Student: The target is acylphosphatase: MVCHYLVKGRVQGVGFRWFVHREASAIGLHGWVRNTDDGEVEVVAAGEAEDLAELKEALRKGSRGSRVDAVVEHELVESEGEGLGPFQIEGAW

The starting nanobody, numbered sequentially along its chain, is: QVQLVETGGGLVQPGGSLRLSCTASGFTVSSYTMNWVRQAPGKGLEWLSLISLRRGKPSYADSVKGRFTISRDNAKNTLYLQMNSLQPDDTAVYFCARNFLLNPDDDESEGVHWGQGTQVTVSS

Backbone model:
Amino acid sequence: MVCHYLVKGRVQGVGFRWFVHREASAIGLHGWVRNTDDGEVEVVAAGEAEDLAELKEALRKGSRGSRVDAVVEHELVESEGEGLGPFQIEGAW
Amino acid sequence: QVQLVETGGGLVQPGGSLRLSCTASGFTVSSYTMNWVRQAPGKGLEWLSLISLRRGKPSYADSVKGRFTISRDNAKNTLYLQMNSLQPDDTAVYFCARNFLLNPDDDESEGVHWGQGTQVTVSS
Repeated sequence: MVCHYLVKGRVQGVGFRWFVHREASAIGLHGWVRNTDDGEVEVVAAGEAEDLAELKEALRKGSRGSRVDAVVEHELVESEGEGLGPFQIEGAW
Repeated sequence: QVQLVETGGGLVQPGGSLRLSCTASGFTVSSYTMNWVRQAPGKGLEWLSLISLRRGKPSYADSVKGRFTISRDNAKNTLYLQMNSLQPDDTAVYFCARNFLLNPDDDESEGVHWGQGTQVTVSS
């Protein structure tokens, strides 16, 4: 199962991507997290449904110092999860 | 101090098997997602496998799935990689790692540790 998440709020510059990496790695998910140009955080994660549900709950709570206003989720087709490696931070800045 | 020591490498013929060991000190392997990675001559790091903290479930890169098996022995504080059906392209220095980031920065370095590595050479 592969899901896309868009995290809205005060979520850049507050350690949010590292928080997501730590949570996703602890669960054992594949995928990545990045900052968007619009001040949001984008996540693609692949794993079992219960593991993805745990990640979504962590995204809703957010890192210390963040404010998460919304987590927009949609499921991707399985081919979009092919080639995803261990969870990484993409486009770091 | 956090330390990881990889052992078990060596020279093996194509089709052969090896078991790598990674002994940890300064932390408990069951408290982290642990990884195996390798670096072939003149190439970058390639992630191979992890065993997750919360689930204890293994995960593998497609290149090694079905041939390699990650496991751990918590009593010995040791991570293992059983490697079967080895081929020349598996020749590399193998590292165990606590957390894995391709492009770590200073803030991530506390969570990312590796040992000195162990050389595996697959050659006739």

Tutor: All structures and effects here are computed predictions, with no binding measurements behind them.

Student: The first candidate pairs L53->E with G111->D. In the binder's CDR2, L53 rests against target A26 and shares a backbone hydrogen bond with it, while G111 in CDR3 has no lasting contact. What's the binding verdict?

Tutor: Favorable: stronger predicted binding, so this becomes the current lead. E53 keeps both contacts with A26, and D111 lies against target W18 and forms a salt bridge with target R22. The new charge pair may help, as may a more polar side chain at 53, but their effects cannot be separated here.

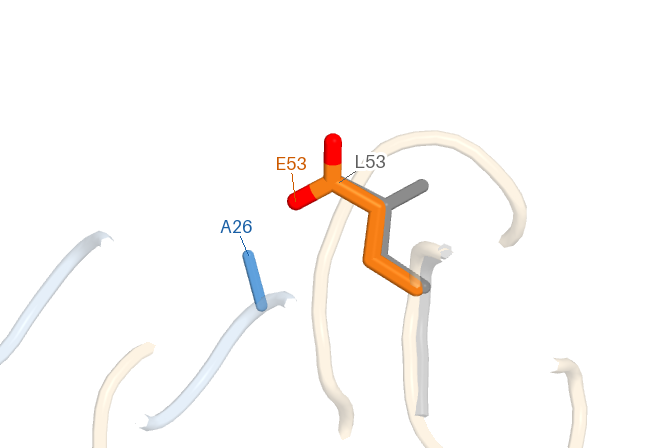
L53->E beside target A26, with the old side chain gray, the new one orange and target residues blue. These views use one predicted model apiece and draw its polar contacts as dashes; the description keeps to bonds found in a majority of the models.

Student: R55 in CDR2 forms salt bridges with target D51 and E54, and D105 in CDR3 forms one with target R17. True or false: R55->K with D105->Y strengthens binding.

Tutor: True, predicted binding improves, and both mutations are carried forward. K55 pairs with target E50 and D51, while Y105 hydrogen-bonds to target R17 and leans on R17 and A92. Plausibly, lysine preserves the charge match while the tyrosine ring covers more surface.

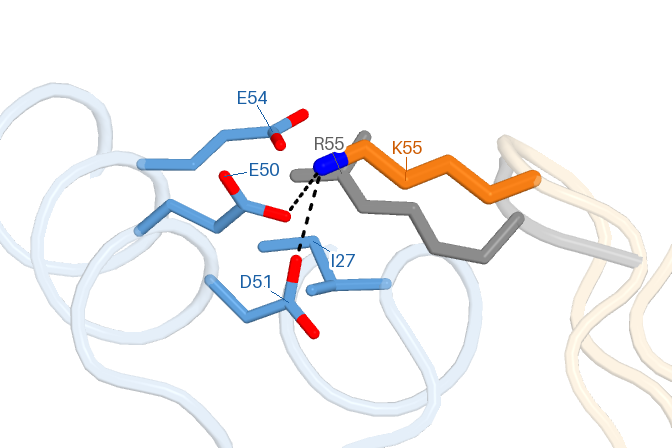
R55->K among target I27, E50, D51 and E54.

Student: D107 in CDR3 has no stable contact with the target. Is D107->P a gain or a loss?

Tutor: Seemingly neither; the prediction is a wash, and the current lead stays. Proline finds no partner either, and binder Y105 stops resting against target R17. Position 107 probably contributes little to the interface.

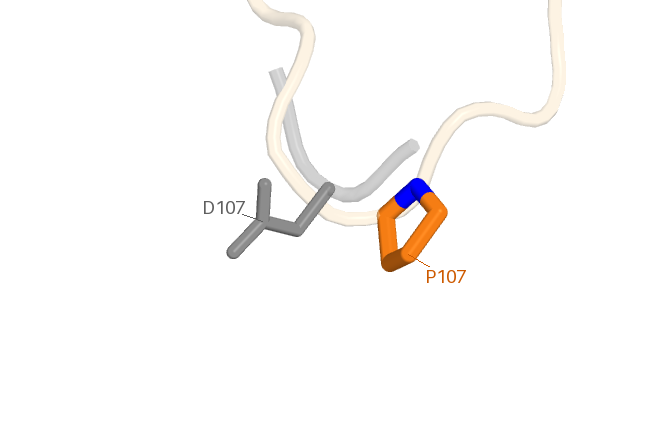
D107->P, with no target residue near enough to draw.

Student: In CDR3, F100 makes backbone hydrogen bonds to target H21 and Q88 and touches P86. L101 sits against target Q88 and I89. What's the verdict on F100->P with L101->F?

Tutor: Unfavorable: much weaker predicted binding. P100 loses its hold on the target, F101 meets target P86 and Q88, and binder L102 loses its backbone hydrogen bond to Q88. Proline lacks an amide hydrogen and restricts the backbone, so it may disrupt this stretch, though the larger residue at 101 could contribute.

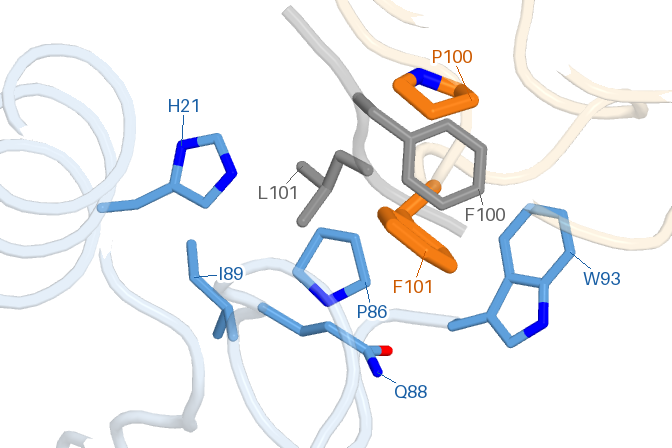
F100->P and L101->F near target H21, P86, Q88, I89 and W93.

Student: E53 contacts target A26, and S59 in CDR2 hydrogen-bonds to target H30. True or false: E53->L with S59->L strengthens binding.

Tutor: False; predicted binding gets far weaker, and the binder has no reliable placement. Leucine at 59 cannot replace the hydroxyl's hydrogen bond, a possible cause, but the return to leucine at 53 may also cost something.

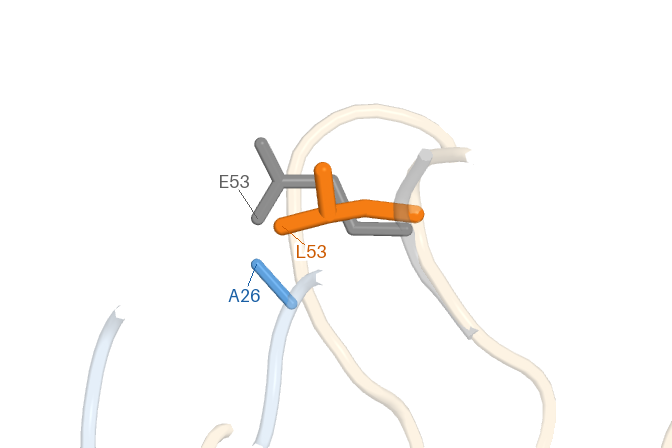
E53->L beside target A26, superimposed on the earlier design's pose.

Student: Is E53->I alone, at that same contact with target A26, a gain or a loss?

Tutor: A large predicted loss. Isoleucine retains both the backbone hydrogen bond and the packing with A26, so the contacts don't explain it. Perhaps a branched, nonpolar side chain suits this loop less well than glutamate.

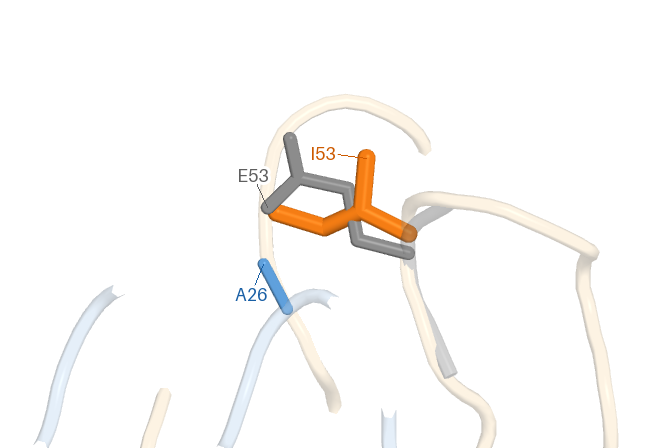
E53->I next to target A26.

Student: What's the verdict on E53->M with D111->I? In the current lead, E53 holds target A26 and D111 only grazes target W18.

Tutor: Unfavorable: far weaker predicted binding, without a trustworthy pose. Both mutations exchange an acid for a hydrophobic side chain. That fits a preference for glutamate at 53, although neither mutation is isolated.

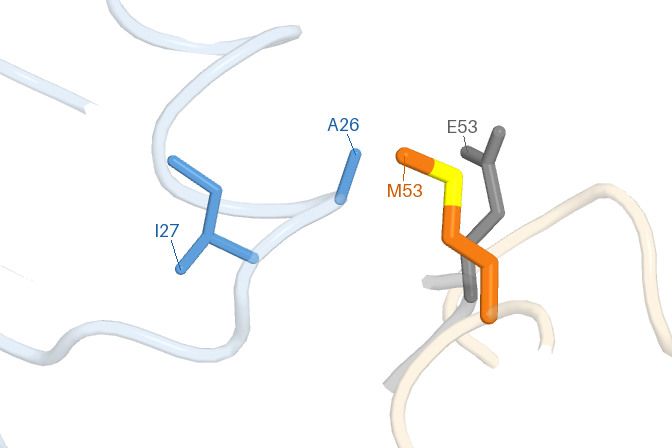
E53->M near target A26 and I27, overlaid on the earlier pose.

Student: T33 in CDR1 nestles against target S25 and hydrogen-bonds to its backbone, while L101 touches target Q88 and I89. True or false: T33->V with L101->I strengthens binding.

Tutor: False; modelled binding falls sharply, and the placement is uncertain. Valine has threonine's shape but no hydroxyl, and isoleucine branches closer to the backbone than leucine. Either modest change might spoil a close fit.

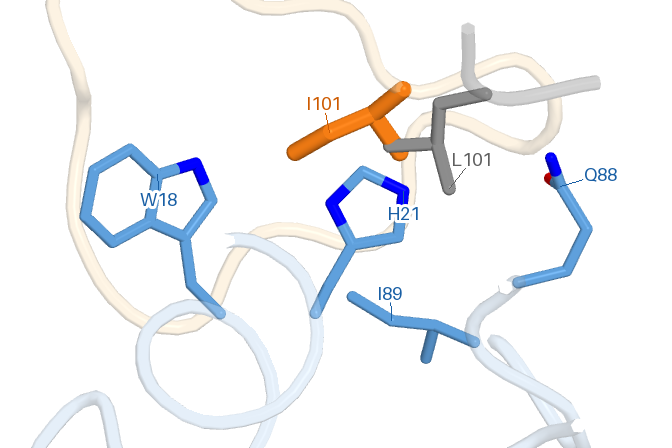
L101->I among target W18, H21, Q88 and I89.

Student: P58 in CDR2 makes no persistent target contact. Is P58->I a gain or a loss?

Tutor: A predicted gain, and I58 joins the current lead. It has no steady contact either, but its neighbor K57 now presses against target D51. The effect may be indirect, with the removal of proline letting the backbone position that lysine better.

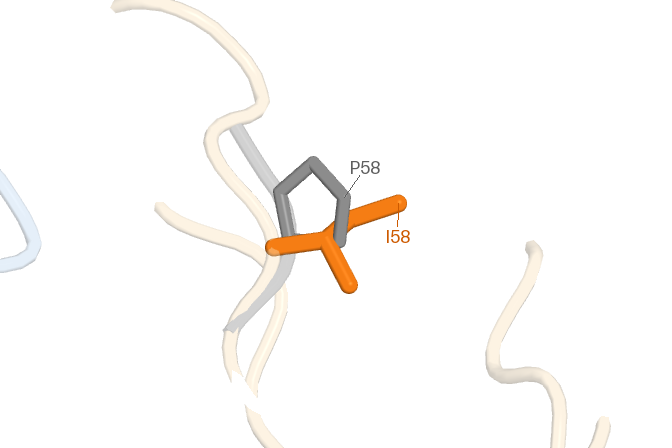
P58->I, with no target residue close enough to show.

Student: K57 also forms a salt bridge with target D51. What's the verdict on K57->Y?

Tutor: Unfavorable: much weaker predicted binding, with no dependable pose. This single mutation shows that position 57 matters, probably because a neutral ring cannot supply the positive charge that suits this acidic patch.

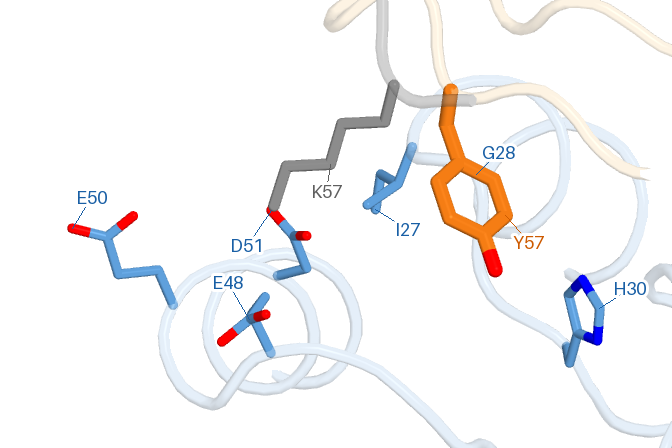
K57->Y near target I27, G28, H30, E48, E50 and D51.

Student: K55 pairs with target D51. F100 makes backbone hydrogen bonds to target H21 and Q88 and lies against P86 and Q88. True or false: K55->N with F100->H strengthens binding.

Tutor: False; computed binding is far weaker, and the binder cannot be placed with confidence. Asparagine removes a positive charge, and histidine offers a smaller, more polar ring. Either could be responsible.

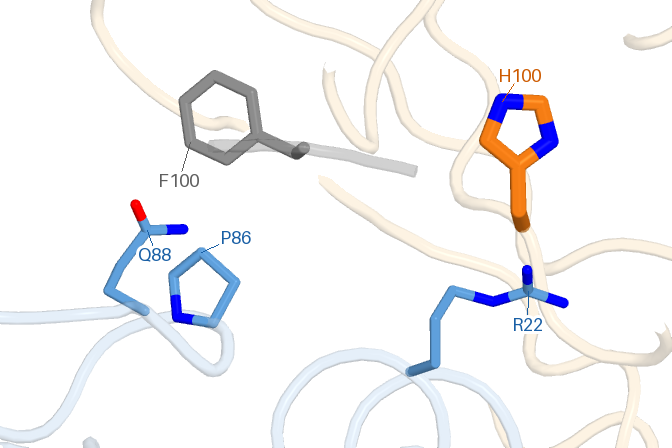
F100->H near target R22, P86 and Q88, overlaid on the earlier pose.

Student: R54 in CDR2 forms salt bridges with target E23 and E54, touches A26 and I27, and bonds backbone to backbone with A26. S59 hydrogen-bonds to target H30. Is R54->N with S59->D a gain or a loss?

Tutor: A heavy predicted loss, leaving the pose unresolved. The pair removes a positive charge and adds a negative one in a loop facing acidic residues, which likely undermines the attraction.

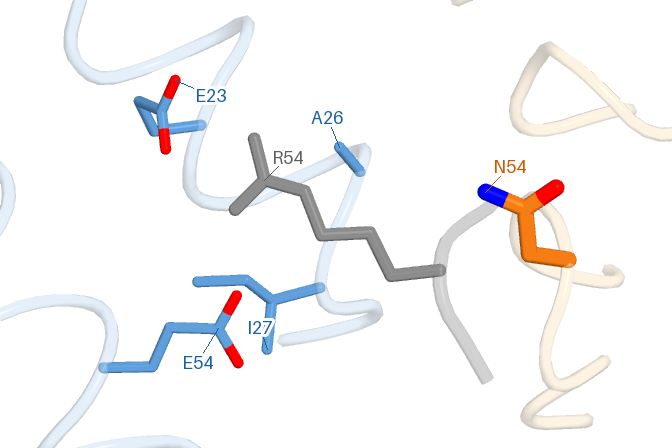
R54->N near target E23, A26, I27 and E54, overlaid on the earlier pose.

Student: K55 pairs with target D51, and L102 in CDR3 makes a backbone hydrogen bond to target Q88. What's the verdict on K55->R with L102->F?

Tutor: Favorable: stronger predicted binding, and both enter the current lead. R55 reaches target D51 and E54, while F102 keeps the hydrogen bond and also lies against Q88. Binder L101 gains contact with target W18, although D111 no longer rests on W18, nor F100 on Q88. Arginine's broader charged group and the added ring may both help.

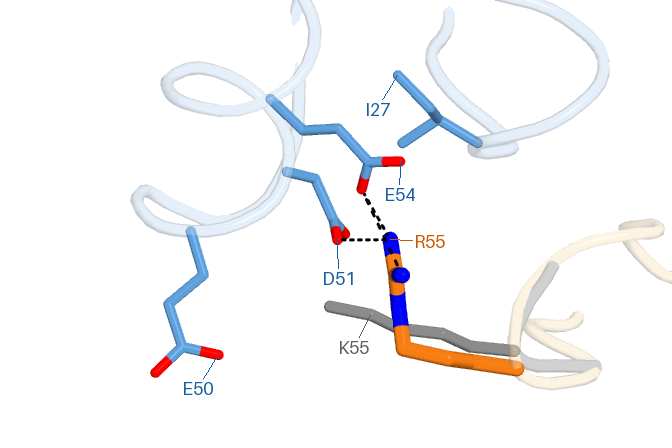
K55->R among target I27, E50, D51 and E54.

Student: K57 now forms salt bridges with target E48 and D51. True or false: K57->D strengthens binding.

Tutor: False; predicted binding gets far weaker, and no credible pose emerges. Reversing the charge probably turns attraction to those two carboxylates into repulsion.

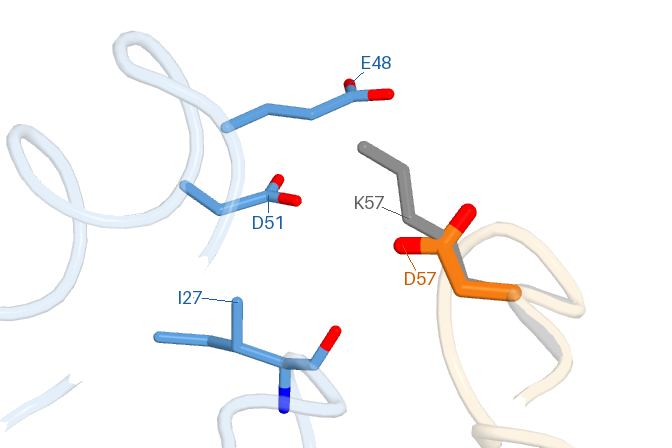
K57->D near target I27, E48 and D51, overlaid on the earlier pose.

Student: R54 bridges target E23 and E54, whereas E110 in CDR3 has no regular partner. Is R54->I with E110->Y a gain or a loss?

Tutor: A large computed loss, with no reliable placement. Isoleucine cannot form arginine's salt bridges, which seems the likelier cause, but an effect of Y110 cannot be excluded.

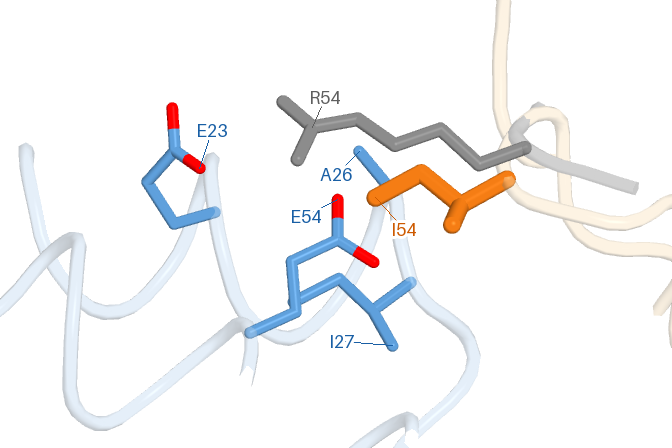
R54->I near target E23, A26, I27 and E54, overlaid on the earlier pose.

Student: S52 in CDR2 lightly brushes target S25 through G28, and F102 holds target Q88. What's the verdict on S52->D with F102->D?

Tutor: Unfavorable: much weaker predicted binding and an uncertain pose. Aspartate at 52 may push a charge too close to the target's backbone, while at 102 it gives up the ring that covers Q88.

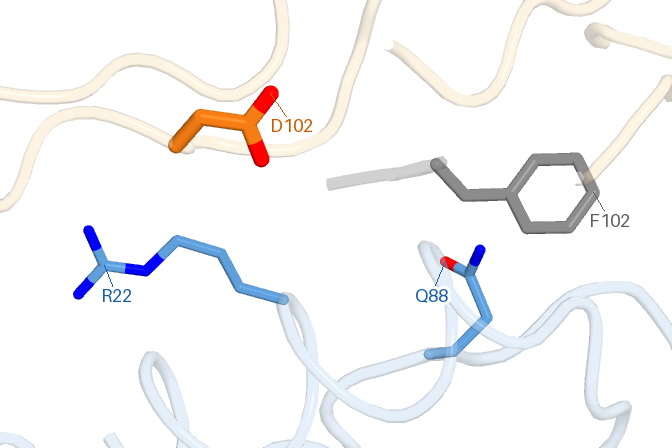
F102->D near target R22 and Q88, overlaid on the earlier pose.

Student: S52 skims that same stretch, and S109 in CDR3 touches target W18. True or false: S52->D with S109->R strengthens binding.

Tutor: False; expected binding drops steeply, again without a settled pose. Aspartate at 52 is common to both candidates, which makes it suspect, but a bulky arginine could also crowd W18.

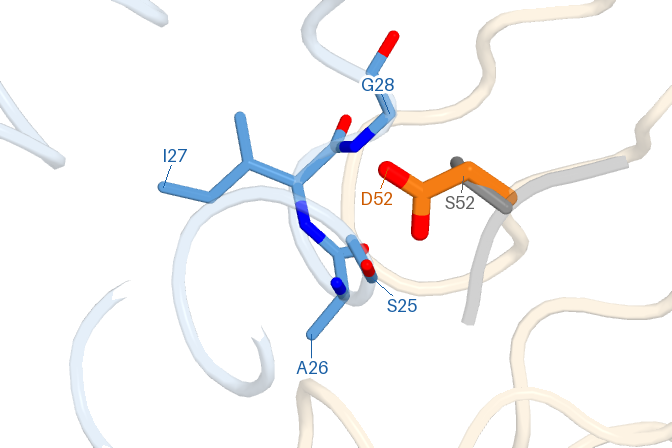
S52->D near target S25, A26, I27 and G28, overlaid on the earlier pose.

Student: K57 pairs with target E48 and D51, and L101 fits against target W18, H21, Q88 and I89. Is K57->H with L101->Y a gain or a loss?

Tutor: A large predicted loss. H57 makes only a hydrogen bond to D51, and Y101 touches just W18 and H21. Binder S52 gains a hydrogen bond to the backbone of target I27, but T33 loses its packing against target S25, and F100 its backbone bond to target Q88. Mostly neutral histidine likely substitutes poorly for lysine, and tyrosine may be too large for leucine's place.

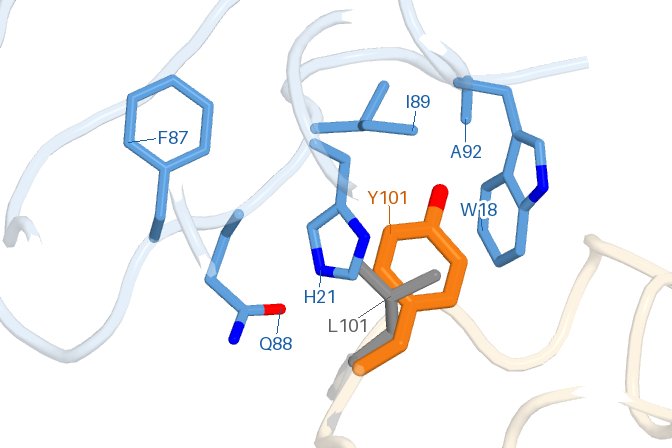
L101->Y among target W18, H21, F87, Q88, I89 and A92.

Student: T33 hydrogen-bonds to the backbone of target S25, and K57 bridges target E48 and D51. What's the verdict on T33->N with K57->Y?

Tutor: Unfavorable: far weaker predicted binding, with no convincing pose. K57->Y is already damaging alone, so this says little about asparagine at 33.

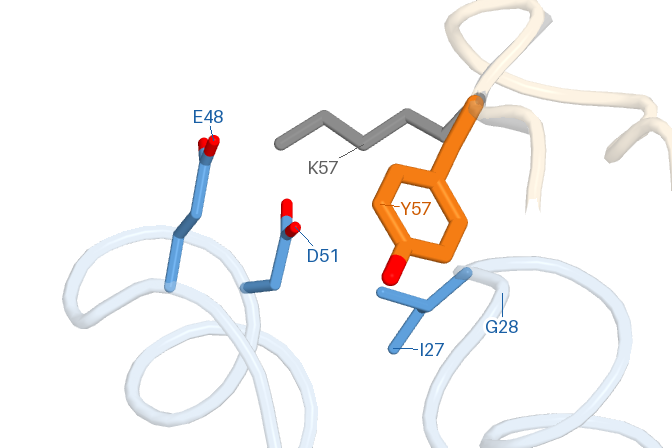
K57->Y near target I27, G28, E48 and D51, overlaid on the earlier pose.

Student: Which candidate is best overall?

Tutor: The current lead, predicted to bind far better than the start. It carries L53->E, P58->I, L102->F, D105->Y and G111->D, with arginine back at 55: QVQLVETGGGLVQPGGSLRLSCTASGFTVSSYTMNWVRQAPGKGLEWLSLISERRGKISYADSVKGRFTISRDNAKNTLYLQMNSLQPDDTAVYFCARNFLFNPYDDESEDVHWGQGTQVTVSS

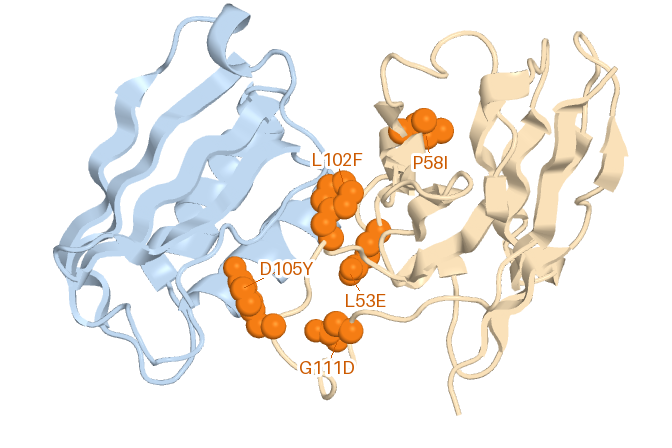
The final complex, with the target pale blue, the binder pale orange and side chains that differ from the start as orange spheres.

Student: What does this target want from a binder?

Tutor: The predictions favor long, positive side chains in CDR2: R54, R55 and K57, facing target E23, E48, D51 and E54. The evidence is cleanest for K57, where single mutations to tyrosine and aspartate are both very costly. Nearby, glutamate is favored over isoleucine at 53, and isoleucine over proline at 58. Small hydroxyl residues appear to suit binder positions 33 and 59, which hydrogen-bond to target S25 and H30, while framework W47 covers target H30 and P86.

In CDR3, the predictions favor hydrophobic F100, L101 and F102, which combine packing and backbone hydrogen bonds across target W18, H21, P86, Q88 and I89. In the final design, Y105 rests on target W93, S109 meets target W18, and D111 pairs with target R22.

They disfavor losing CDR2's positive charges, placing aspartate at 52, 59 or 102, putting proline or histidine at 100, and reshaping L101. Most of those warnings come from paired mutations, so the blame on any one residue remains an inference.